The target was ammonia monooxygenase, with this sequence: MSGFVRLSPVLERSGDKIFFECPGCQMLHGINVESDAYPRWTWNGSVDRPTFQPSVLVRYPWRLLASGEREQVTCHSFVTDGRIQFLDDCTHALAGQTVDLPELES

The starting binder was a nanobody, with this sequence: EVQLVESGGGVVQPGRSLRLSCAASGFAFSSLSLHWVRQAPGKGLEWIGNIKESGTITYNPSLKSLVTISRDDSTNTLYLQMNSLRAEDTAIYYCARRLMANFDGGYWGKGTLVTVSS

Here is the predicted structure of the unmutated complex.
């Protein structure tokens, strides 16, 4: 049962979604480009230099039990021409930076 | 077939240290990006950190002072060292590969339970 089909060094497909690795949050982001389901993105069709619109926003609800405090983890970016631009509301170290999409592991 | 098996969990007193292991099989260990994730009772999943093929390690900033990730390629084992354990560190600890955002997929072990109790 293959879960992924490699499209390029930076993109994979699984089902209806296109996946890339986010260097900010260290996880794969899945982008719905094909269906009426929300949310959906426009893709320029480039597998090597992808552009997705609109922005990609991921929020992770997680909790710190001992103090009762909550920490909202946010990854918010634009993917344009194979680069990922992180907005300032990101809670990770790449907030405000633009970098190339990393190559996926083999 | 990809297999990840966590071990090293158990009951431990507050203030003590514990090292968890994740044994990987079914692929070349040194070519893997591997993650640690935990879930406290009744809570959501919390990413702890990862180690990439390159050896680069990245941590959840809120946990960085509490944990250390390492690996031993000769034994195909990923480690999570936890120090000065507290009751809130009670959780099931998982290792995972190809982790997806919102924890919506990937290859996961079955987990190992850590209970911090006096």
């Amino acid at each position: 049962m293959s879960g992924f089909v490699r499209l390029s060094p930076v993109l994979e497909r699984s089902g209806d979604k296109i996946f890339f690795e986010c260097p900010g949050c260290q996880m794969l982001h899945g982008i719905n480009v094909e269906s009426d389901a929300y949310p959906r993105w426009t893709w320029n069709g480039s597998v090597d230099r992808p552009t997705f619109q609109p922005s990609v926003l991921v929020r992770y609800p997680w909790r710190l039990l001992a103090s009762g405090e909550r920490e909202q983890v946010t990854c918010h970016s634009f993917v344009t021409d194979g680069r990922i631009q992180f907005l300032d509301d990101c809670t990770h170290a790449l907030a405000g930076q633009t970098v190339d999409l990393p190559e996926l592991e083999s | 077939e990809v297999q990840l098996v966590e071990s090293g969990g158990g009951v431990v007193q507050p203030g003590r240290s514990l090292r968890l292991s994740c044994a990987a099989s079914g692929f070349a260990f040194s070519s893997l990006s591997l993650h640690w994730v935990r879930q406290a009772p009744g809570k959501g999943l919390e990413w702890i950190g990862n180690i990439k093929e390159s050896g680069t390690i990245t941590y959840n900033p809120s946990l960085k002072s509490l944990v250390t990730i390492s690996r031993d390629d000769s034994t195909n084992t990923l480690y999570l060292q936890m120090n000065s354990l507290r009751a809130e560190d009670t959780a099931i600890y998982y290792c995972a590969r190809r982790l997806m955002a919102n924890f919506d997929g990937g290859y996961w072990g079955k987990g190992t339970l850590v209970t911090v109790s006096s």

All structures, and all judgments of whether a swap helped, hurt or preserved binding, were computed rather than measured.

## Variant 1: Ala101

The first swap was alanine 101 to tyrosine, in the binder's CDR3 loop. Ala101 made a backbone-to-backbone hydrogen bond with target Leu28 and rested against target Tyr60.

The tyrosine variant showed far poorer predicted binding, and it could not be placed reliably on the target. A backbone hydrogen bond holds two chains close together, so there was probably room for a methyl group here but not for a ring.

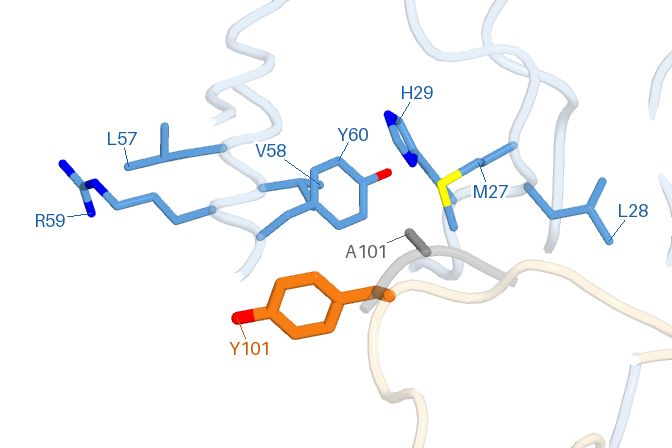
Alanine 101 to tyrosine, with the old side chain gray, the new one orange, and target residues including Leu28, Val58 and Tyr60 blue. These views use one predicted model apiece and draw its polar contacts as dashes; the text follows the consensus of the predictions, so the two can differ.

## Variant 2: Arg98

Also in CDR3, arginine 98 to tyrosine replaced a residue that formed a salt bridge with target Glu12.

Introducing tyrosine brought a decline in predicted binding, and no dependable complex emerged. Tyrosine can donate a hydrogen bond, but it lacks the positive charge that likely made arginine a good partner for the glutamate.

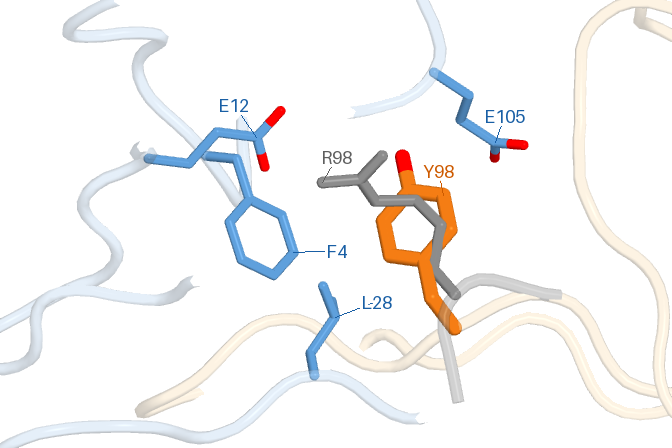
Arginine 98 to tyrosine, overlaid on the parent pose near target Glu12 and Leu28.

## Variant 3: Arg98

Arginine 98 to valine put a short, branched hydrocarbon in place of the same partner of target Glu12.

Relative to the parent sequence, this was predicted to be a poorer binder, and its position on the target was uncertain. Valine presumably had neither the reach nor the charge to engage the glutamate.

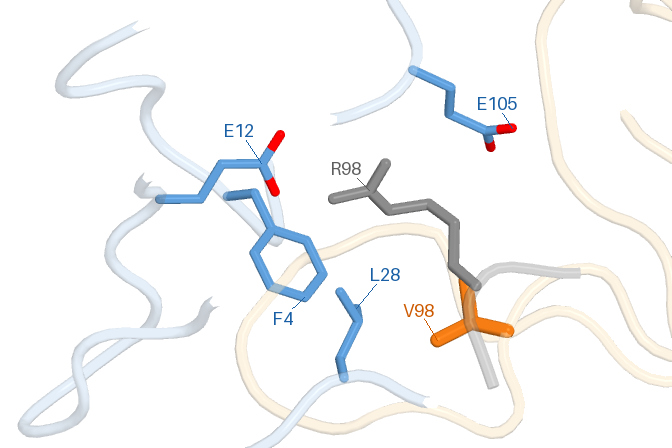
Arginine 98 to valine, overlaid on the parent pose near target Glu12 and Leu28.

## Variant 4: Arg98

Arginine 98 to asparagine exchanged the side chain paired with target Glu12 for a small, neutral amide.

The predicted outcome was a loss of affinity, again without a reliable pose. Aromatic, aliphatic and polar replacements had all fallen short, which suggested that arginine's charge and length mattered. The parent sequence kept Arg98.

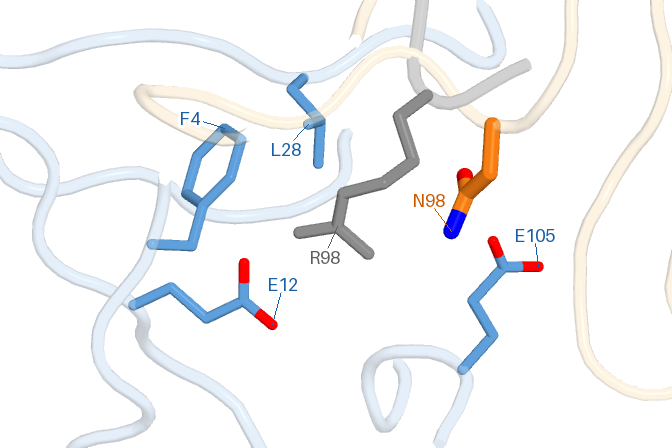
Arginine 98 to asparagine, overlaid on the parent pose near target Glu12 and Leu28.

## Variant 5: Asn50

In CDR2, the swap was asparagine 50 to arginine. Asn50 made a hydrogen bond to target Gln26.

Given this arginine, the binder was expected to bind better, and the variant became the parent sequence. Arg50 kept the hydrogen bond, lay against Gln26 and formed a salt bridge with target Glu21. Elsewhere, binder Lys52 lost its hydrogen bond to Gln26, and binder Arg98 settled against target Leu28. The gain plausibly came from a side chain long enough to touch the glutamine while carrying a positive charge to the glutamate.

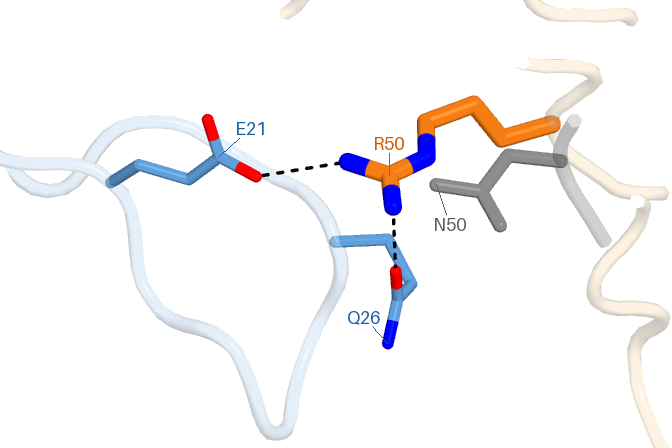
Asparagine 50 to arginine, with target Glu21 and Gln26.

## Variant 6: His35 and Arg50

Two swaps came together: histidine 35 to leucine in CDR1, and arginine 50 to tyrosine. Both old residues touched target Gln26, and Arg50 also paired with target Glu21.

The double variant showed much poorer predicted binding and had no trustworthy pose. Losing the salt bridge and reshaping the surface around Gln26 could each have hurt, and their shares could not be separated.

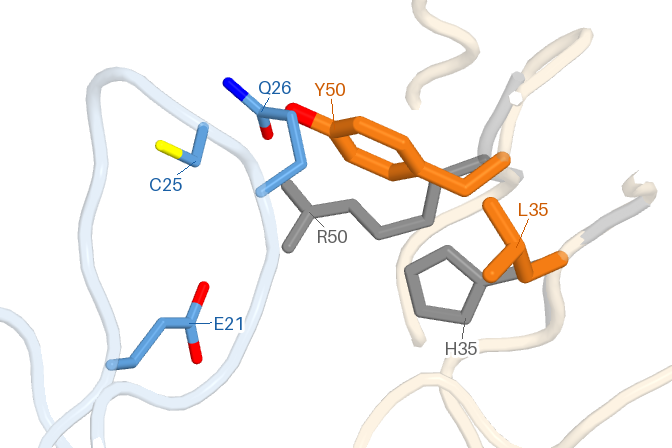
Histidine 35 to leucine and arginine 50 to tyrosine, overlaid on the parent pose near target Glu21, Cys25 and Gln26.

## Variant 7: Leu32 and Arg50

Leucine 32 to threonine, in CDR1, was combined with arginine 50 to asparagine. Leu32 leaned on target Glu105, while Arg50 engaged target Glu21 and Gln26.

Introducing the pair lowered predicted binding. Thr32 hydrogen-bonded to Glu105, but Asn50 only grazed Gln26, and binder Lys52 took up a salt bridge with Glu21. Since arginine had already outperformed asparagine at position 50, its removal was the likelier cause, and the threonine's own effect remained unknown.

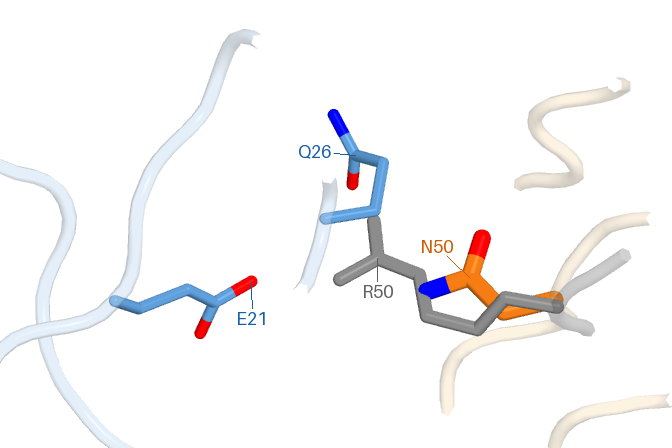
Arginine 50 to asparagine, with target Glu21 and Gln26.

## Variant 8: Arg50 and Arg98

Arginine 50 to phenylalanine and arginine 98 to glutamine changed the binder's salt-bridge partners for target Glu21 and Glu12. These arginines also touched target Gln26 and Leu28, respectively.

Against the parent sequence, the result was a far poorer predicted binder with no credible placement. This fitted a need for positive charge opposite both glutamates, although neither swap could be blamed alone.

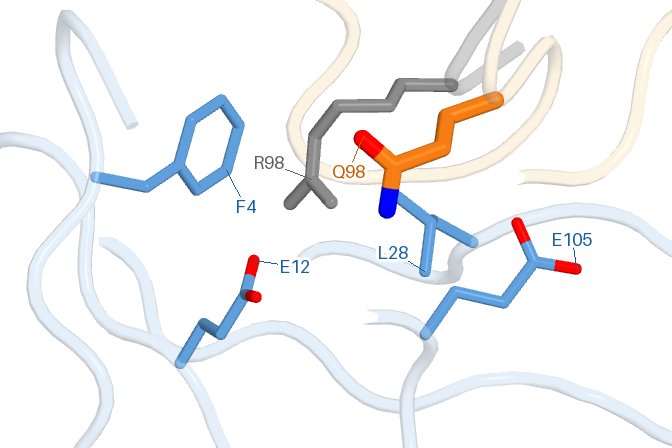
Arginine 98 to glutamine, overlaid on the parent pose near target Phe4, Glu12 and Leu28.

## Variant 9: Ser33 and Glu53

Serine 33 to alanine in CDR1 accompanied glutamate 53 to serine in CDR2. Ser33 hydrogen-bonded to target Glu105 through both backbone and side chain, and Glu53 sat close to that same acidic residue.

The prediction was a gain of affinity, and both swaps entered the parent sequence. Ala33 made a backbone-to-backbone hydrogen bond with Glu105, and Ser53 bonded to it through backbone and side chain. Binder Lys52 now touched Glu105 too, while binder Arg98 reached the backbone of target Ser106. Less favorably, Arg98 came near the positive charge of target Arg6, and binder Pro61 left target Arg63.

Trading repulsion between two carboxylates for hydrogen bonds was an appealing explanation, but neither swap was tested separately.

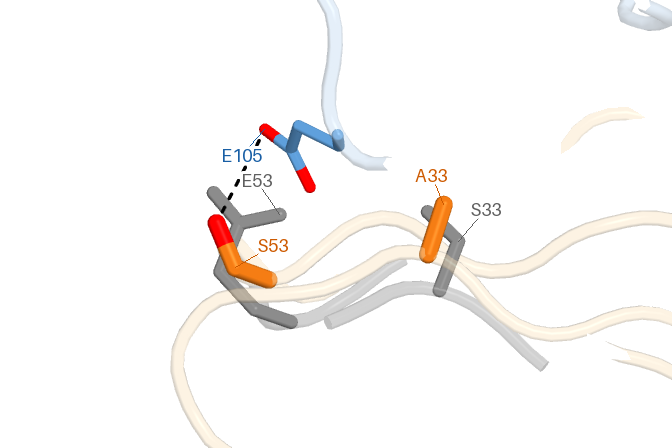
Serine 33 to alanine and glutamate 53 to serine, with target Glu105.

## Variant 10: Leu99

Back in CDR3, the swap was leucine 99 to phenylalanine. Leu99 lay against target Met27, and its backbone hydrogen-bonded to that of target Leu28.

With phenylalanine, the binder was expected to bind far worse, and no convincing complex was found. Both residues are hydrophobic, so shape was the likely problem: a broad, rigid ring may not have fitted beside Met27 while the backbones stayed paired.

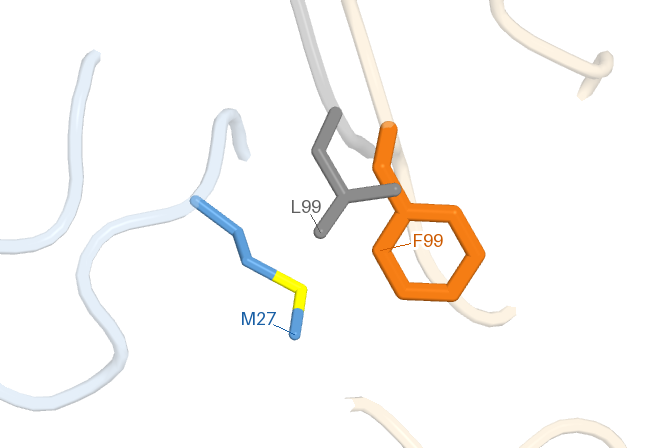
Leucine 99 to phenylalanine, with target Met27.

## Variant 11: Phe103

Phenylalanine 103 to leucine altered another CDR3 residue in contact with target Met27.

The leucine variant showed much weaker predicted binding. Leu103 touched target Trp62 instead of Met27. Binder Leu32 also lost contact with target Glu105, and binder Arg98 moved away from target Arg6 and Ser106. The ring probably covered the methionine in a way leucine could not, and the distant changes hinted that it helped seat the whole binder.

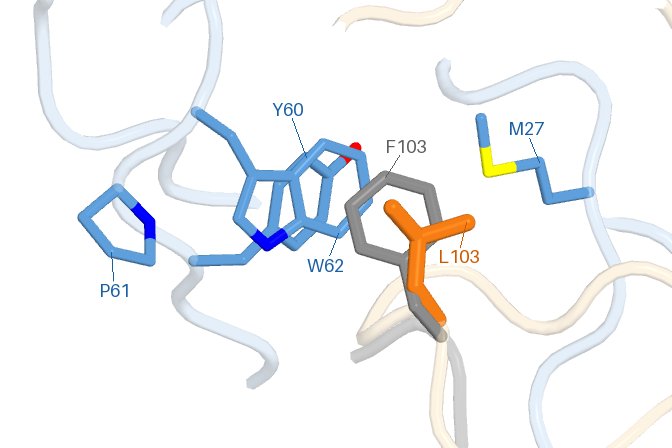
Phenylalanine 103 to leucine, with target Met27, Tyr60, Pro61 and Trp62.

## Variant 12: Arg50

Arginine 50 to glycine removed the side chain that paired with target Glu21 and rested on target Gln26.

Introducing glycine produced a steep decline in predicted binding and left the pose unresolved. This single swap supported the importance of Arg50. Lost charge and packing were the probable causes, perhaps along with a more flexible backbone.

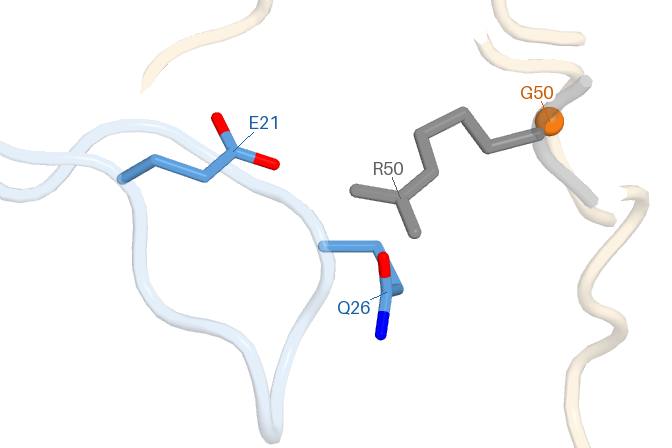
Arginine 50 to glycine, with target Glu21 and Gln26.

## Variant 13: Leu32

Leucine 32 to serine changed the CDR1 residue that leaned on target Glu105.

Relative to the parent sequence, serine made a better predicted binder, and it was carried forward. Ser32 hydrogen-bonded to the backbone of target Ser106, and neighboring binder Ser31 gained backbone and side-chain hydrogen bonds to the same residue. Binder Ala33 rearranged its bond to Glu105, while binder Arg98 let go of Ser106. A small hydroxyl side chain seemed to suit this polar end of the target chain better than a bulky hydrocarbon.

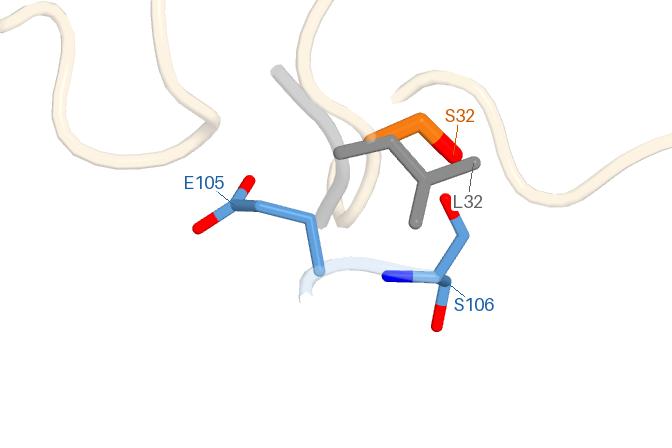
Leucine 32 to serine, with target Glu105 and Ser106.

## Variant 14: Tyr107

At the end of CDR3, the swap was tyrosine 107 to asparagine. Tyr107 only brushed target Gly3 and Phe4.

The computed outcome was a loss of affinity. Asn107 had no lasting contact with the target, binder Ala101 lost its contact with target Val58, and binder Trp47 gained one with target Trp62. The tyrosine's faint contacts did not explain the loss, though it may have supported the loop's shape.

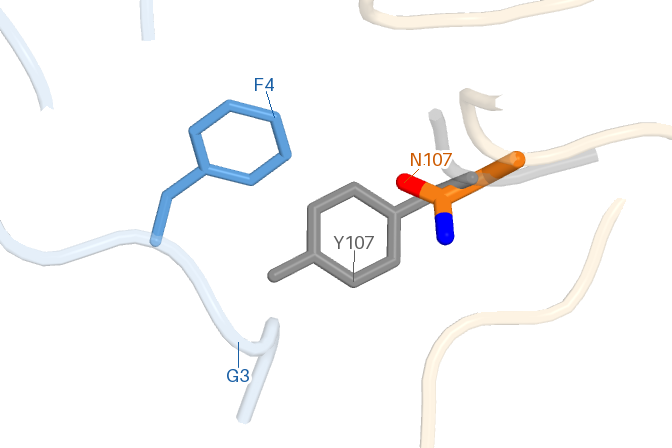
Tyrosine 107 to asparagine, with target Gly3 and Phe4.

## Variant 15: Leu99

Leucine 99 to isoleucine moved a branch point in the residue that touched target Met27 and paired with the backbone of target Leu28.

Given isoleucine, the binder was predicted to bind worse. Ile99 kept both contacts, but binder Arg98 no longer rested on Leu28. Branching next to the backbone may have nudged the loop. Together with the phenylalanine result, this suggested that position 99 needed leucine's shape as well as its hydrophobicity.

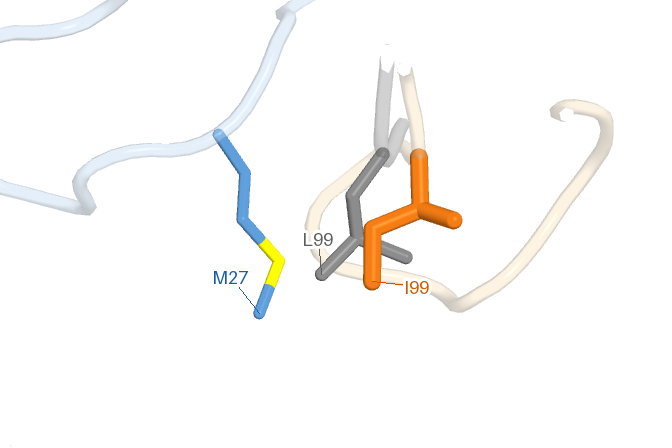
Leucine 99 to isoleucine, with target Met27.

## Variant 16: Ala28

Alanine 28 to serine added a hydroxyl in the binder's CDR1, where Ala28 made no persistent contact with the target.

The serine variant showed essentially unchanged predicted binding, and the parent sequence stayed as it was. Ser28 also remained clear of the target, which probably explained the tolerance, although binder Ser31 lost its side-chain hydrogen bond to target Ser106.

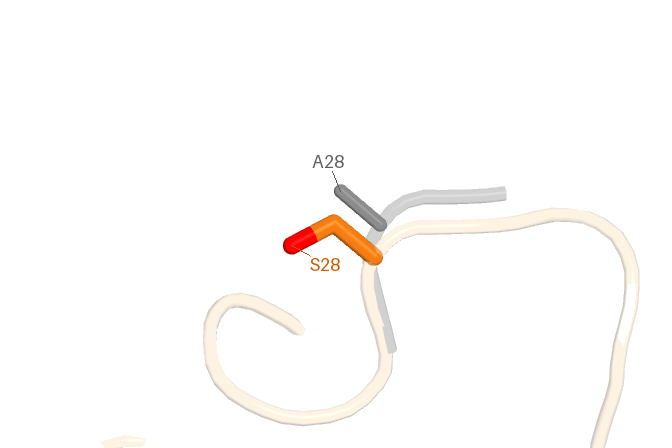
Alanine 28 to serine, with no target residue near enough to be drawn.

## Variant 17: Ser31

Serine 31 to alanine removed a hydroxyl from CDR1. Ser31 hydrogen-bonded to target Ser106 through both side chain and backbone.

Introducing alanine gave no appreciable shift in predicted binding, and the swap was not kept. Ala31 retained the backbone bond. The hydroxyl's bond apparently added little, as often happens when water can serve equally well as a partner.

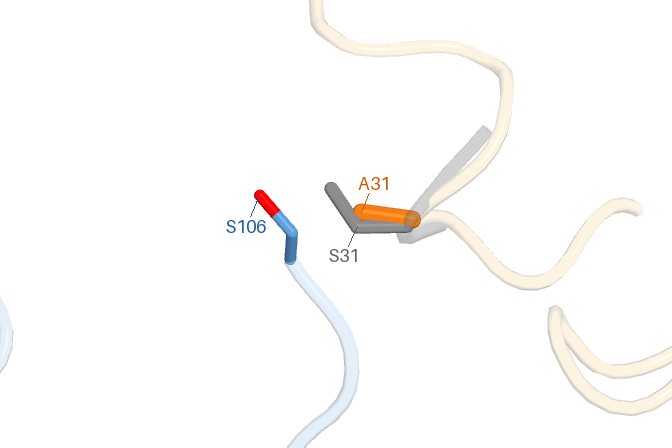
Serine 31 to alanine, with target Ser106.

## What the predictions favored

The best design overall was variant 13: EVQLVESGGGVVQPGRSLRLSCAASGFAFSSSALHWVRQAPGKGLEWIGRIKSSGTITYNPSLKSLVTISRDDSTNTLYLQMNSLRAEDTAIYYCARRLMANFDGGYWGKGTLVTVSS

It carried leucine 32 to serine, serine 33 to alanine, asparagine 50 to arginine and glutamate 53 to serine. Its predicted binding was far better than that of the start, and its interface was modelled with moderate confidence.

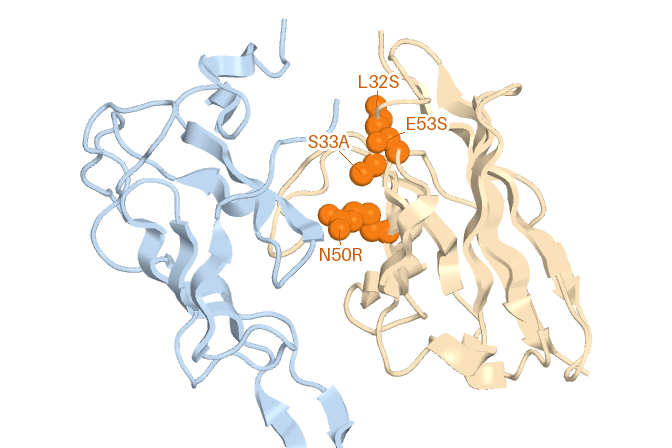
The final complex, with the target pale blue, the binder pale orange and the side chains that differ from the start as orange spheres.

The predictions favored a closely fitted CDR3, with the backbones of binder Leu99 and Ala101 bonded to target Leu28, and binder Leu99 and Phe103 against target Met27. That meant leucine at 99, a small residue at 101 and an aromatic ring at 103, with tyrosine retained at 107. Binder Met100 touched target Phe4 and Phe19, and binder Trp47 and Thr58 touched target Gln26, but these positions were never varied.

Around that core, the predictions favored arginines at binder positions 50 and 98, opposite target Glu21 and Glu12, and small, uncharged residues at 32, 33 and 53 that could hydrogen-bond to target Glu105 and Ser106. Binder positions 28 and 31 accepted either alanine or serine. The things to avoid were removing either arginine, enlarging or reshaping the snug CDR3 side chains and, probably, placing a negative charge beside target Glu105.